# Mutating a minibinder against a Brevibacterium Lrp/AsnC regulator

The starting design is a 63-residue minibinder that lays one helix and one strand against its target, a Brevibacterium Lrp/AsnC family transcriptional regulator (regulator for asnA, asnC and gidA). Binding was never measured, and all structures and outcomes here are computed predictions.

Target sequence: MDGRRPESKKRRTARREFDRIDLELIKLLIDDPRRSQRALAKEVRLSPPAVAERITHLESSGAITGYSAQVDLAVLGYGLTVYADVSRELGPDHREQSLKLTEIDEVESVILTTGPHDLMLKINVKDRDHLNEVLFEKLIEGTVRIRQSNTRVSLAEFSNSDFREKILDRLIEDLNECDDE

Starting binder: GFSAETRARFAAAVDEFFDALEEALSKPGRHVYEVTLPFRKGDEPKEQSFVFDFENDAEAARR

Folding the sequences together gives this model.
Amino acid sequence: MDGRRPESKKRRTARREFDRIDLELIKLLIDDPRRSQRALAKEVRLSPPAVAERITHLESSGAITGYSAQVDLAVLGYGLTVYADVSRELGPDHREQSLKLTEIDEVESVILTTGPHDLMLKINVKDRDHLNEVLFEKLIEGTVRIRQSNTRVSLAEFSNSDFREKILDRLIEDLNECDDE
Amino acid sequence: GFSAETRARFAAAVDEFFDALEEALSKPGRHVYEVTLPFRKGDEPKEQSFVFDFENDAEAARR
Repeated sequence: MDGRRPESKKRRTARREFDRIDLELIKLLIDDPRRSQRALAKEVRLSPPAVAERITHLESSGAITGYSAQVDLAVLGYGLTVYADVSRELGPDHREQSLKLTEIDEVESVILTTGPHDLMLKINVKDRDHLNEVLFEKLIEGTVRIRQSNTRVSLAEFSNSDFREKILDRLIEDLNECDDE
Repeated sequence: GFSAETRARFAAAVDEFFDALEEALSKPGRHVYEVTLPFRKGDEPKEQSFVFDFENDAEAARR
């Protein structure tokens, strides 16, 4: 039974799927995903089983997609990053072809775009000889029908390191402003 | 399969691009480079381009 609330259509009620505690747990896990459930429970003033249930929901819903170490591949010898803008032959299986590009070990990501090229690949290699191998032997000779490729070298990458935390702060602020009780 | 000559052309293009990039990184100012290597896979025409277009400042060039 779906009871329609008398709220204005212009301003939606905050989603009830995730509350303030859920968002705080996400922030704590972004800061240090190795925190124990007991430490998390202390921070949010819940029992460890209650925290575990919330984390399970955050994972199953897709709000938390995973946990991993942050790795600097340049320290490990993969110090050359390039971006390839790719135009491929379109056909009935073009989405499947795009996914096949991720099977190339050196291709970190494939992004479908709306621009003059339809794919952008992030490629990590050791050096220029390794790049030649990837571009020539794996992309050009591969199963994906690539028509054109335009390769650029990443000179530097700057990131907003607190980006997700800033967004979560804003979401929590929005919940406080959407007090509907 | 590609011939040894085609493989050599590709490797030379990559080397030339990185040589040009290294020189550009040592100098301030705007640096523009584009080379396009046409080739064929079977009967299908293919094309690989290597590109940079960036402004390098005096501090970066000091390195």

The binder's second strand pairs with the target backbone at Arg147, Ser149 and Thr151. Along the binder's first helix, Phe10 rests on target Asn132, Leu135, Phe136 and Ile140, while Phe17, Phe18 and Leu21 gather around target Val153. Binder Asp15 and Asp19 form salt bridges with target Arg128.

Each candidate is made from, and compared with, the incumbent: the best design so far.

## Candidate 1

Problem: What does removing a helix charge with p.Glu22Gln do?

Solution: The predicted effect is neutral, and the incumbent stays. Glu22 only grazes target Arg128 and glutamine makes no lasting contact, so little appears to be at stake.

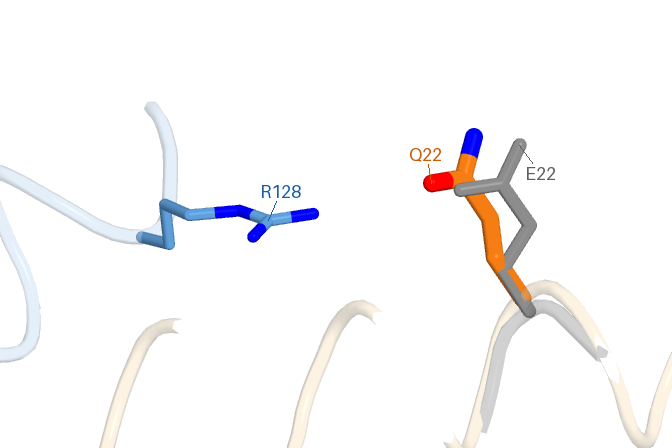
The p.Glu22Gln site beside target Arg128, with the old side chain gray, the new one orange and target residues blue. Here and below, any dashes link polar atoms that lie close in one sampled model; the text counts only contacts that most of the models share.

## Candidate 2

Problem: How does p.Glu47Arg, a charge reversal on the pairing strand, fare?

Solution: It ties in silico and is not kept. Both residues make backbone hydrogen bonds with target Arg147 and Ser149, and both touch and hydrogen-bond to Gln148. Backbone pairing needs no particular charge, which may explain the tolerance.

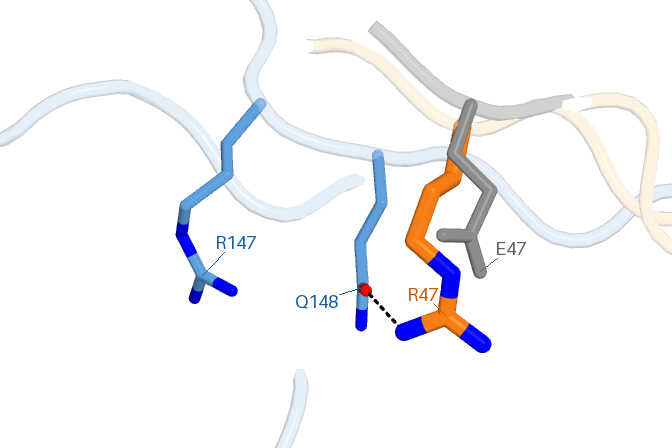
The p.Glu47Arg site with target Arg147 and Gln148.

## Candidate 3

Problem: What follows from p.Val14Lys in the first helix?

Solution: The candidate underperforms in silico and is dropped. Val14 sits against target Arg128 and Asn132, whereas the lysine variant cannot be placed reliably. A long, positive side chain may be unwelcome so near Arg128.

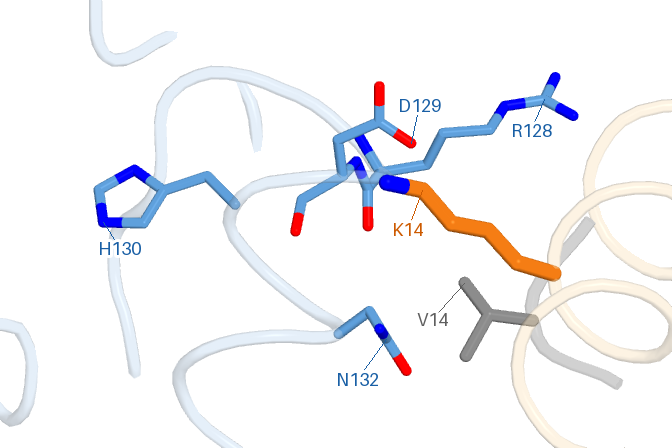
The p.Val14Lys variant laid onto the earlier pose, with target Arg128, Asp129, His130 and Asn132.

## Candidate 4

Problem: What happens when p.Phe10Gln + p.Phe18Arg makes two helix positions polar?

Solution: The pair is predicted to diminish binding sharply and is discarded. Phe10 covers the patch around target Phe136, and Phe18 touches target Leu80, Arg128, Leu131 and Val153. The variant has no dependable docked position. Lost hydrophobic packing is a plausible cause, but the two effects cannot be separated here.

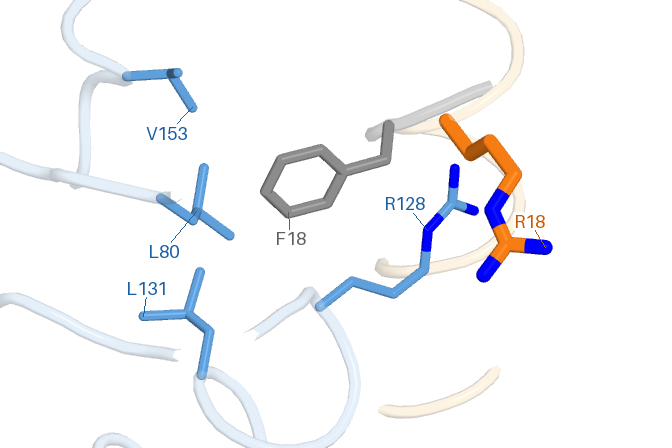
The p.Phe18Arg mutation laid onto the earlier pose, with target Leu80, Arg128, Leu131 and Val153.

## Candidate 5

Problem: What comes of p.Glu34Leu + p.Val51Ser, on the first and second strands?

Solution: The modelled interface improves, and both mutations enter the incumbent. Leu34 brushes target Asn150, where Glu34 had no stable contact. Ser51 keeps the backbone bond to target Thr151 and exchanges valine's packing on Asn150 and Arg152 for a hydrogen bond to Asn150.

A small hydroxyl may suit this polar stretch, though either mutation could be responsible. Some packing lapses elsewhere, including binder Phe10 on target Leu135.

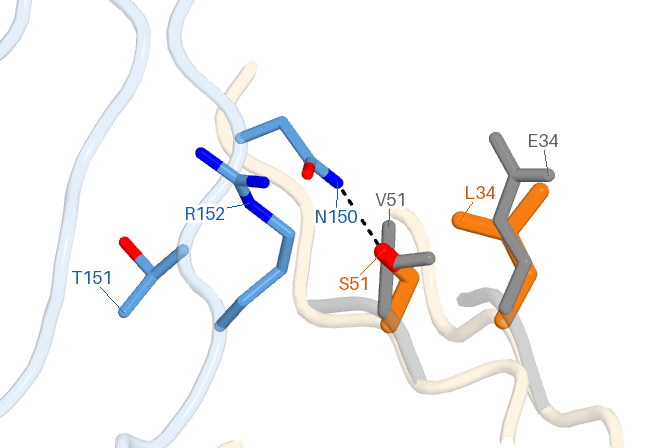
The p.Glu34Leu + p.Val51Ser sites with target Asn150, Thr151 and Arg152.

## Candidate 6

Problem: How does the first strand respond to p.Val35Arg?

Solution: The predicted effect is strongly negative, so valine stays. Val35 has no persistent target contact and the variant cannot be docked with confidence, so contacts offer no explanation. Arginine might disturb the binder's own fold.

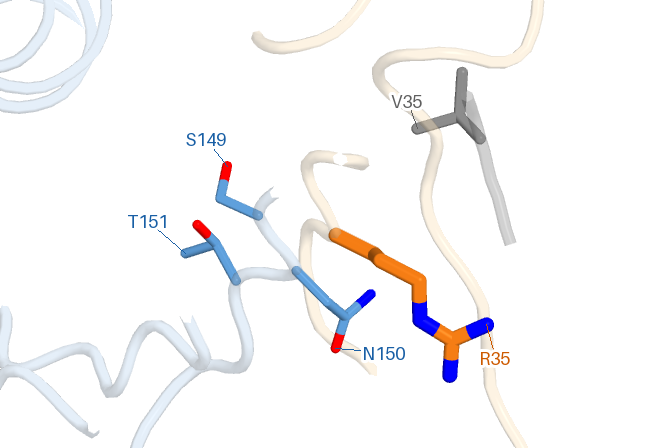
The p.Val35Arg variant laid onto the earlier pose, with target Ser149, Asn150 and Thr151.

## Candidate 7

Problem: What does moving a side-chain branch with p.Leu25Ile do?

Solution: Predicted binding is about the same, and leucine is retained. Both isomers lean on target Leu155, which seems to accept either shape. Binder Val14 loses contact with target Arg128 at no evident cost.

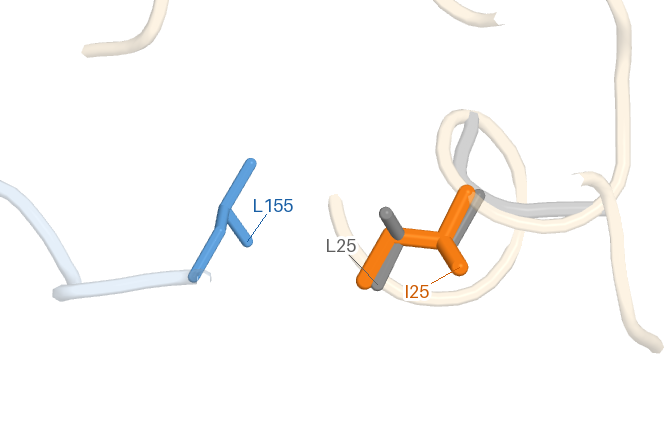
The p.Leu25Ile site with target Leu155.

## Candidate 8

Problem: How does the same exchange fare one turn earlier, as p.Leu21Ile?

Solution: The candidate draws level in silico and is set aside. Either residue supplies hydrophobic contact with target Val153. Elsewhere, binder Ser49 trades hydrogen bonds to target Ser149 and Asn150 for packing against Asn150.

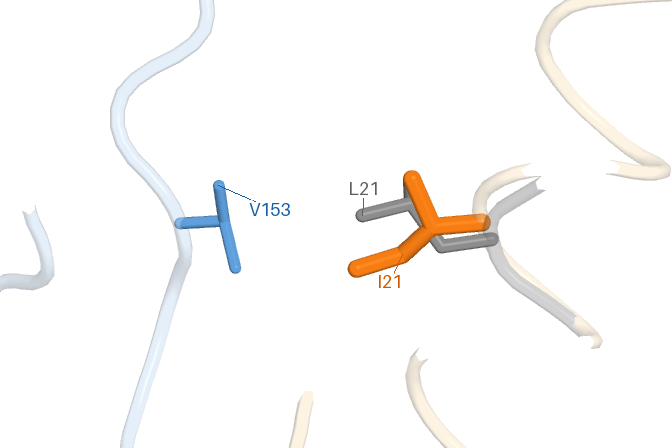
The p.Leu21Ile site with target Val153.

## Candidate 9

Problem: What results from shrinking a helix side chain with p.Phe18Leu?

Solution: The mutation is expected to enhance affinity and is carried forward. Leu18 still touches target Arg128 but gives up Leu80, Leu131 and Val153. Among other shifts, binder Gln48 gains a hydrogen bond to target Thr151, and Ser49 makes the same trade as in candidate 8.

The contacts do not readily explain the gain. Perhaps the smaller side chain lets the helix settle more comfortably.

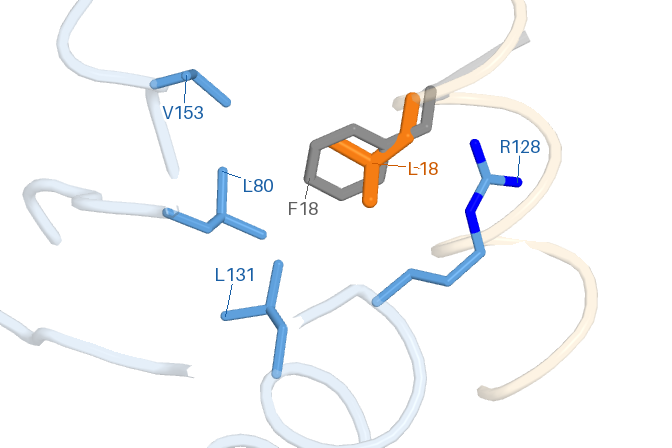
The p.Phe18Leu site with target Leu80, Arg128, Leu131 and Val153.

## Candidate 10

Problem: What does p.Leu21Ile do with Leu18 in place?

Solution: This time it underperforms in silico, and Leu21 remains. Contact with target Val153 persists and binder Gln48 gains a hydrogen bond to target Ser149, neither of which explains the decline. Positions 18 and 21 are a turn apart, so tolerance for isoleucine may depend on its neighbour.

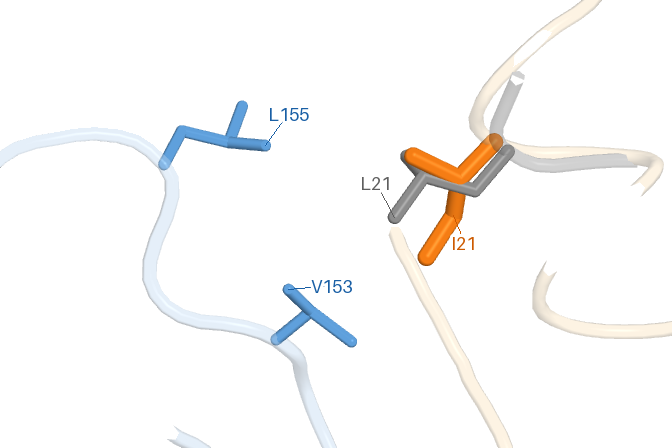
The p.Leu21Ile site with target Val153 and Leu155.

## Candidate 11

Problem: What is the effect of adding a hydroxyl with p.Ala11Ser?

Solution: The modelled interface is about as good as before, and the incumbent holds. Both residues merely skim target Asn132, suggesting a peripheral position, although binder Phe10 regains target Leu135.

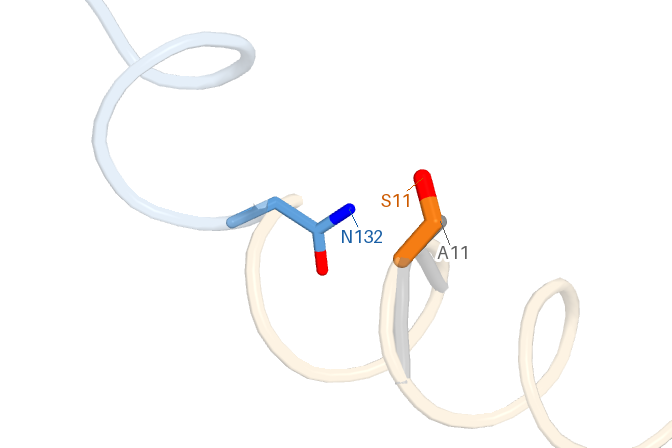
The p.Ala11Ser site with target Asn132.

## Candidate 12

Problem: How does p.Lys46Tyr fare on the pairing strand?

Solution: It outperforms the incumbent in silico and replaces it. In the outgoing design, Lys46 forms a salt bridge with target Glu89, bonds to the backbone of Ile146 and lies against Ile146 and Arg147. Tyrosine loses the polar links but keeps the packing and extends it to target Ile140, while binder Phe10 recovers target Leu135. Covering hydrophobic surface may be worth more here than the charge pair.

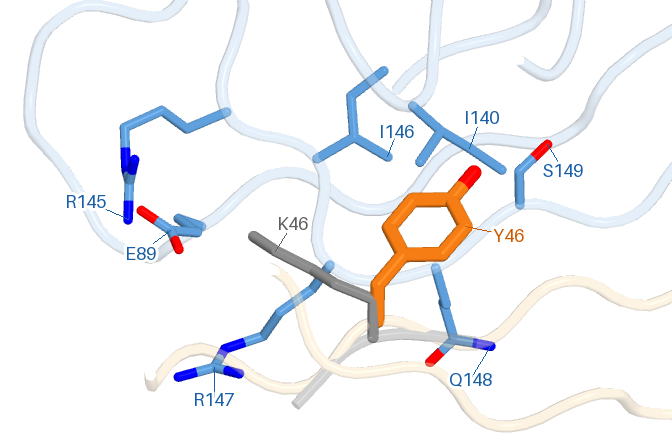
The p.Lys46Tyr site with target residues including Glu89, Ile140, Ile146 and Arg147.

## Candidate 13

Problem: What happens when p.Phe10Asn exchanges a ring for an amide?

Solution: The modelled interface deteriorates severely, and Phe10 stays. Phenylalanine spans target Leu135, Phe136 and Ile140, whereas asparagine reaches only Phe136. Binder Thr6 and Arg7 also lose Phe136, and Arg7 its salt bridge to target Glu141. Despite a few new contacts elsewhere, the pattern suggests that the ring anchors this end of the helix.

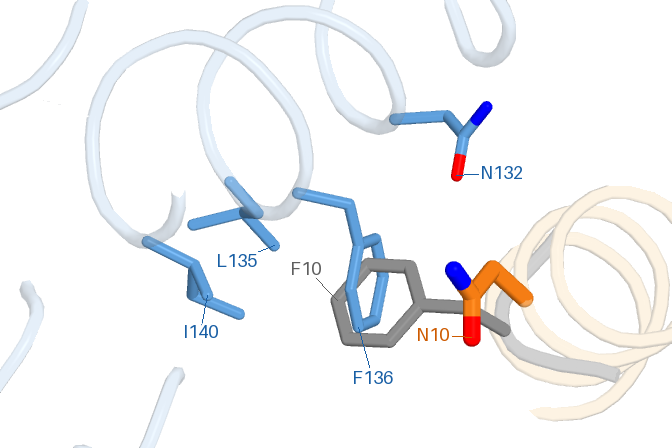
The p.Phe10Asn site with target Asn132, Leu135, Phe136 and Ile140.

## Candidate 14

Problem: What does p.Gln48His change on the pairing strand?

Solution: Expected affinity hardly moves, so glutamine is kept. Gln48 touches target Ser149 and hydrogen-bonds to Thr151. Histidine does both, adding a bond to Ser149 and packing against Leu135, Ile140 and Asn150. However, binder Glu47 loses its backbone pairing with target Arg147, which may offset the additions.

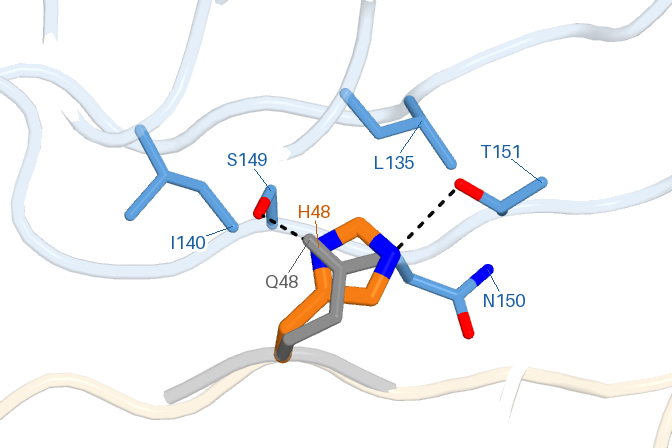
The p.Gln48His site with target Leu135, Ile140, Ser149, Asn150 and Thr151.

## Candidate 15

Problem: What follows from p.Pro45Glu, early in that strand?

Solution: The mutation is predicted to boost binding and joins the incumbent. Both residues make only glancing contact with target Arg147, so the cause is probably indirect: proline fits strands poorly, and replacing it may relax the backbone. Binder Val14 now reaches target Leu131 and binder Gln48 reaches Ile140. Meanwhile, binder Lys41 loses its bonds to the target backbone and approaches the similarly charged Arg145.

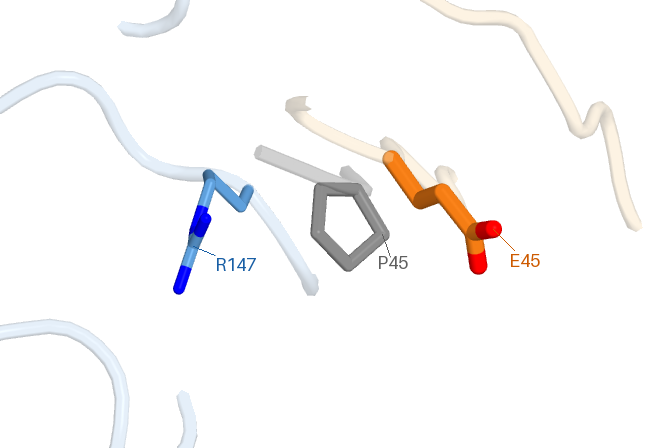
The p.Pro45Glu site with target Arg147.

## Candidate 16

Problem: How does p.Leu18Asp fare beside target Arg128?

Solution: It is expected to reduce affinity greatly and is rejected. Aspartate keeps leucine's contact with Arg128 and adds a salt bridge, so the contacts alone do not explain the loss. A charge may be costly near target Leu80 and Leu131, especially with binder Asp15 and Asp19 already close by.

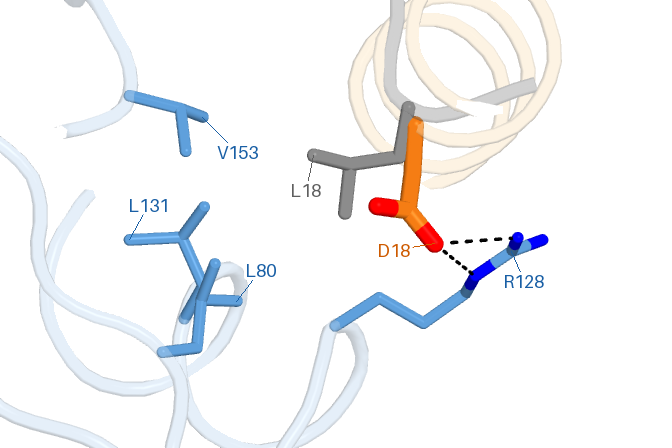
The p.Leu18Asp site with target Leu80, Arg128, Leu131 and Val153.

## The final design

Candidate 15 is the overall best, carrying p.Phe18Leu + p.Glu34Leu + p.Pro45Glu + p.Lys46Tyr + p.Val51Ser. It far outperforms the starting design in silico, and its interface is predicted with confidence.

Final binder: GFSAETRARFAAAVDEFLDALEEALSKPGRHVYLVTLPFRKGDEEYEQSFSFDFENDAEAARR

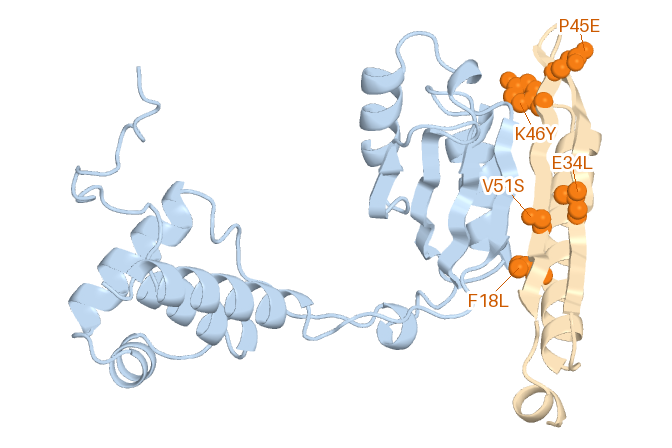
The final complex, with the target pale blue, the binder pale orange and the mutated side chains as orange spheres.

## What this target wants

The predictions favor hydrophobic cover for target Leu135, Phe136 and Ile140, centred on binder Phe10 and supported by Phe2, Phe39 and Tyr46. Further along the helix, they favor valine over lysine at 14 and leucine over phenylalanine or aspartate at 18. Binder Phe17, Leu21, Leu25 and Phe54 cover target Val153 and Leu155, while binder Asp15 and Asp19, never varied, pair with Arg128.

The models also retain backbone pairing through binder positions 47, 49 and 51. Around it they favor glutamate over proline at 45, tyrosine at 46, and Ser51 together with Leu34.

They disfavor a small polar residue at 10 and the charges tried at 14, 18 and 35, even where a new salt bridge forms. Isoleucine at 21 is also best avoided once position 18 is leucine.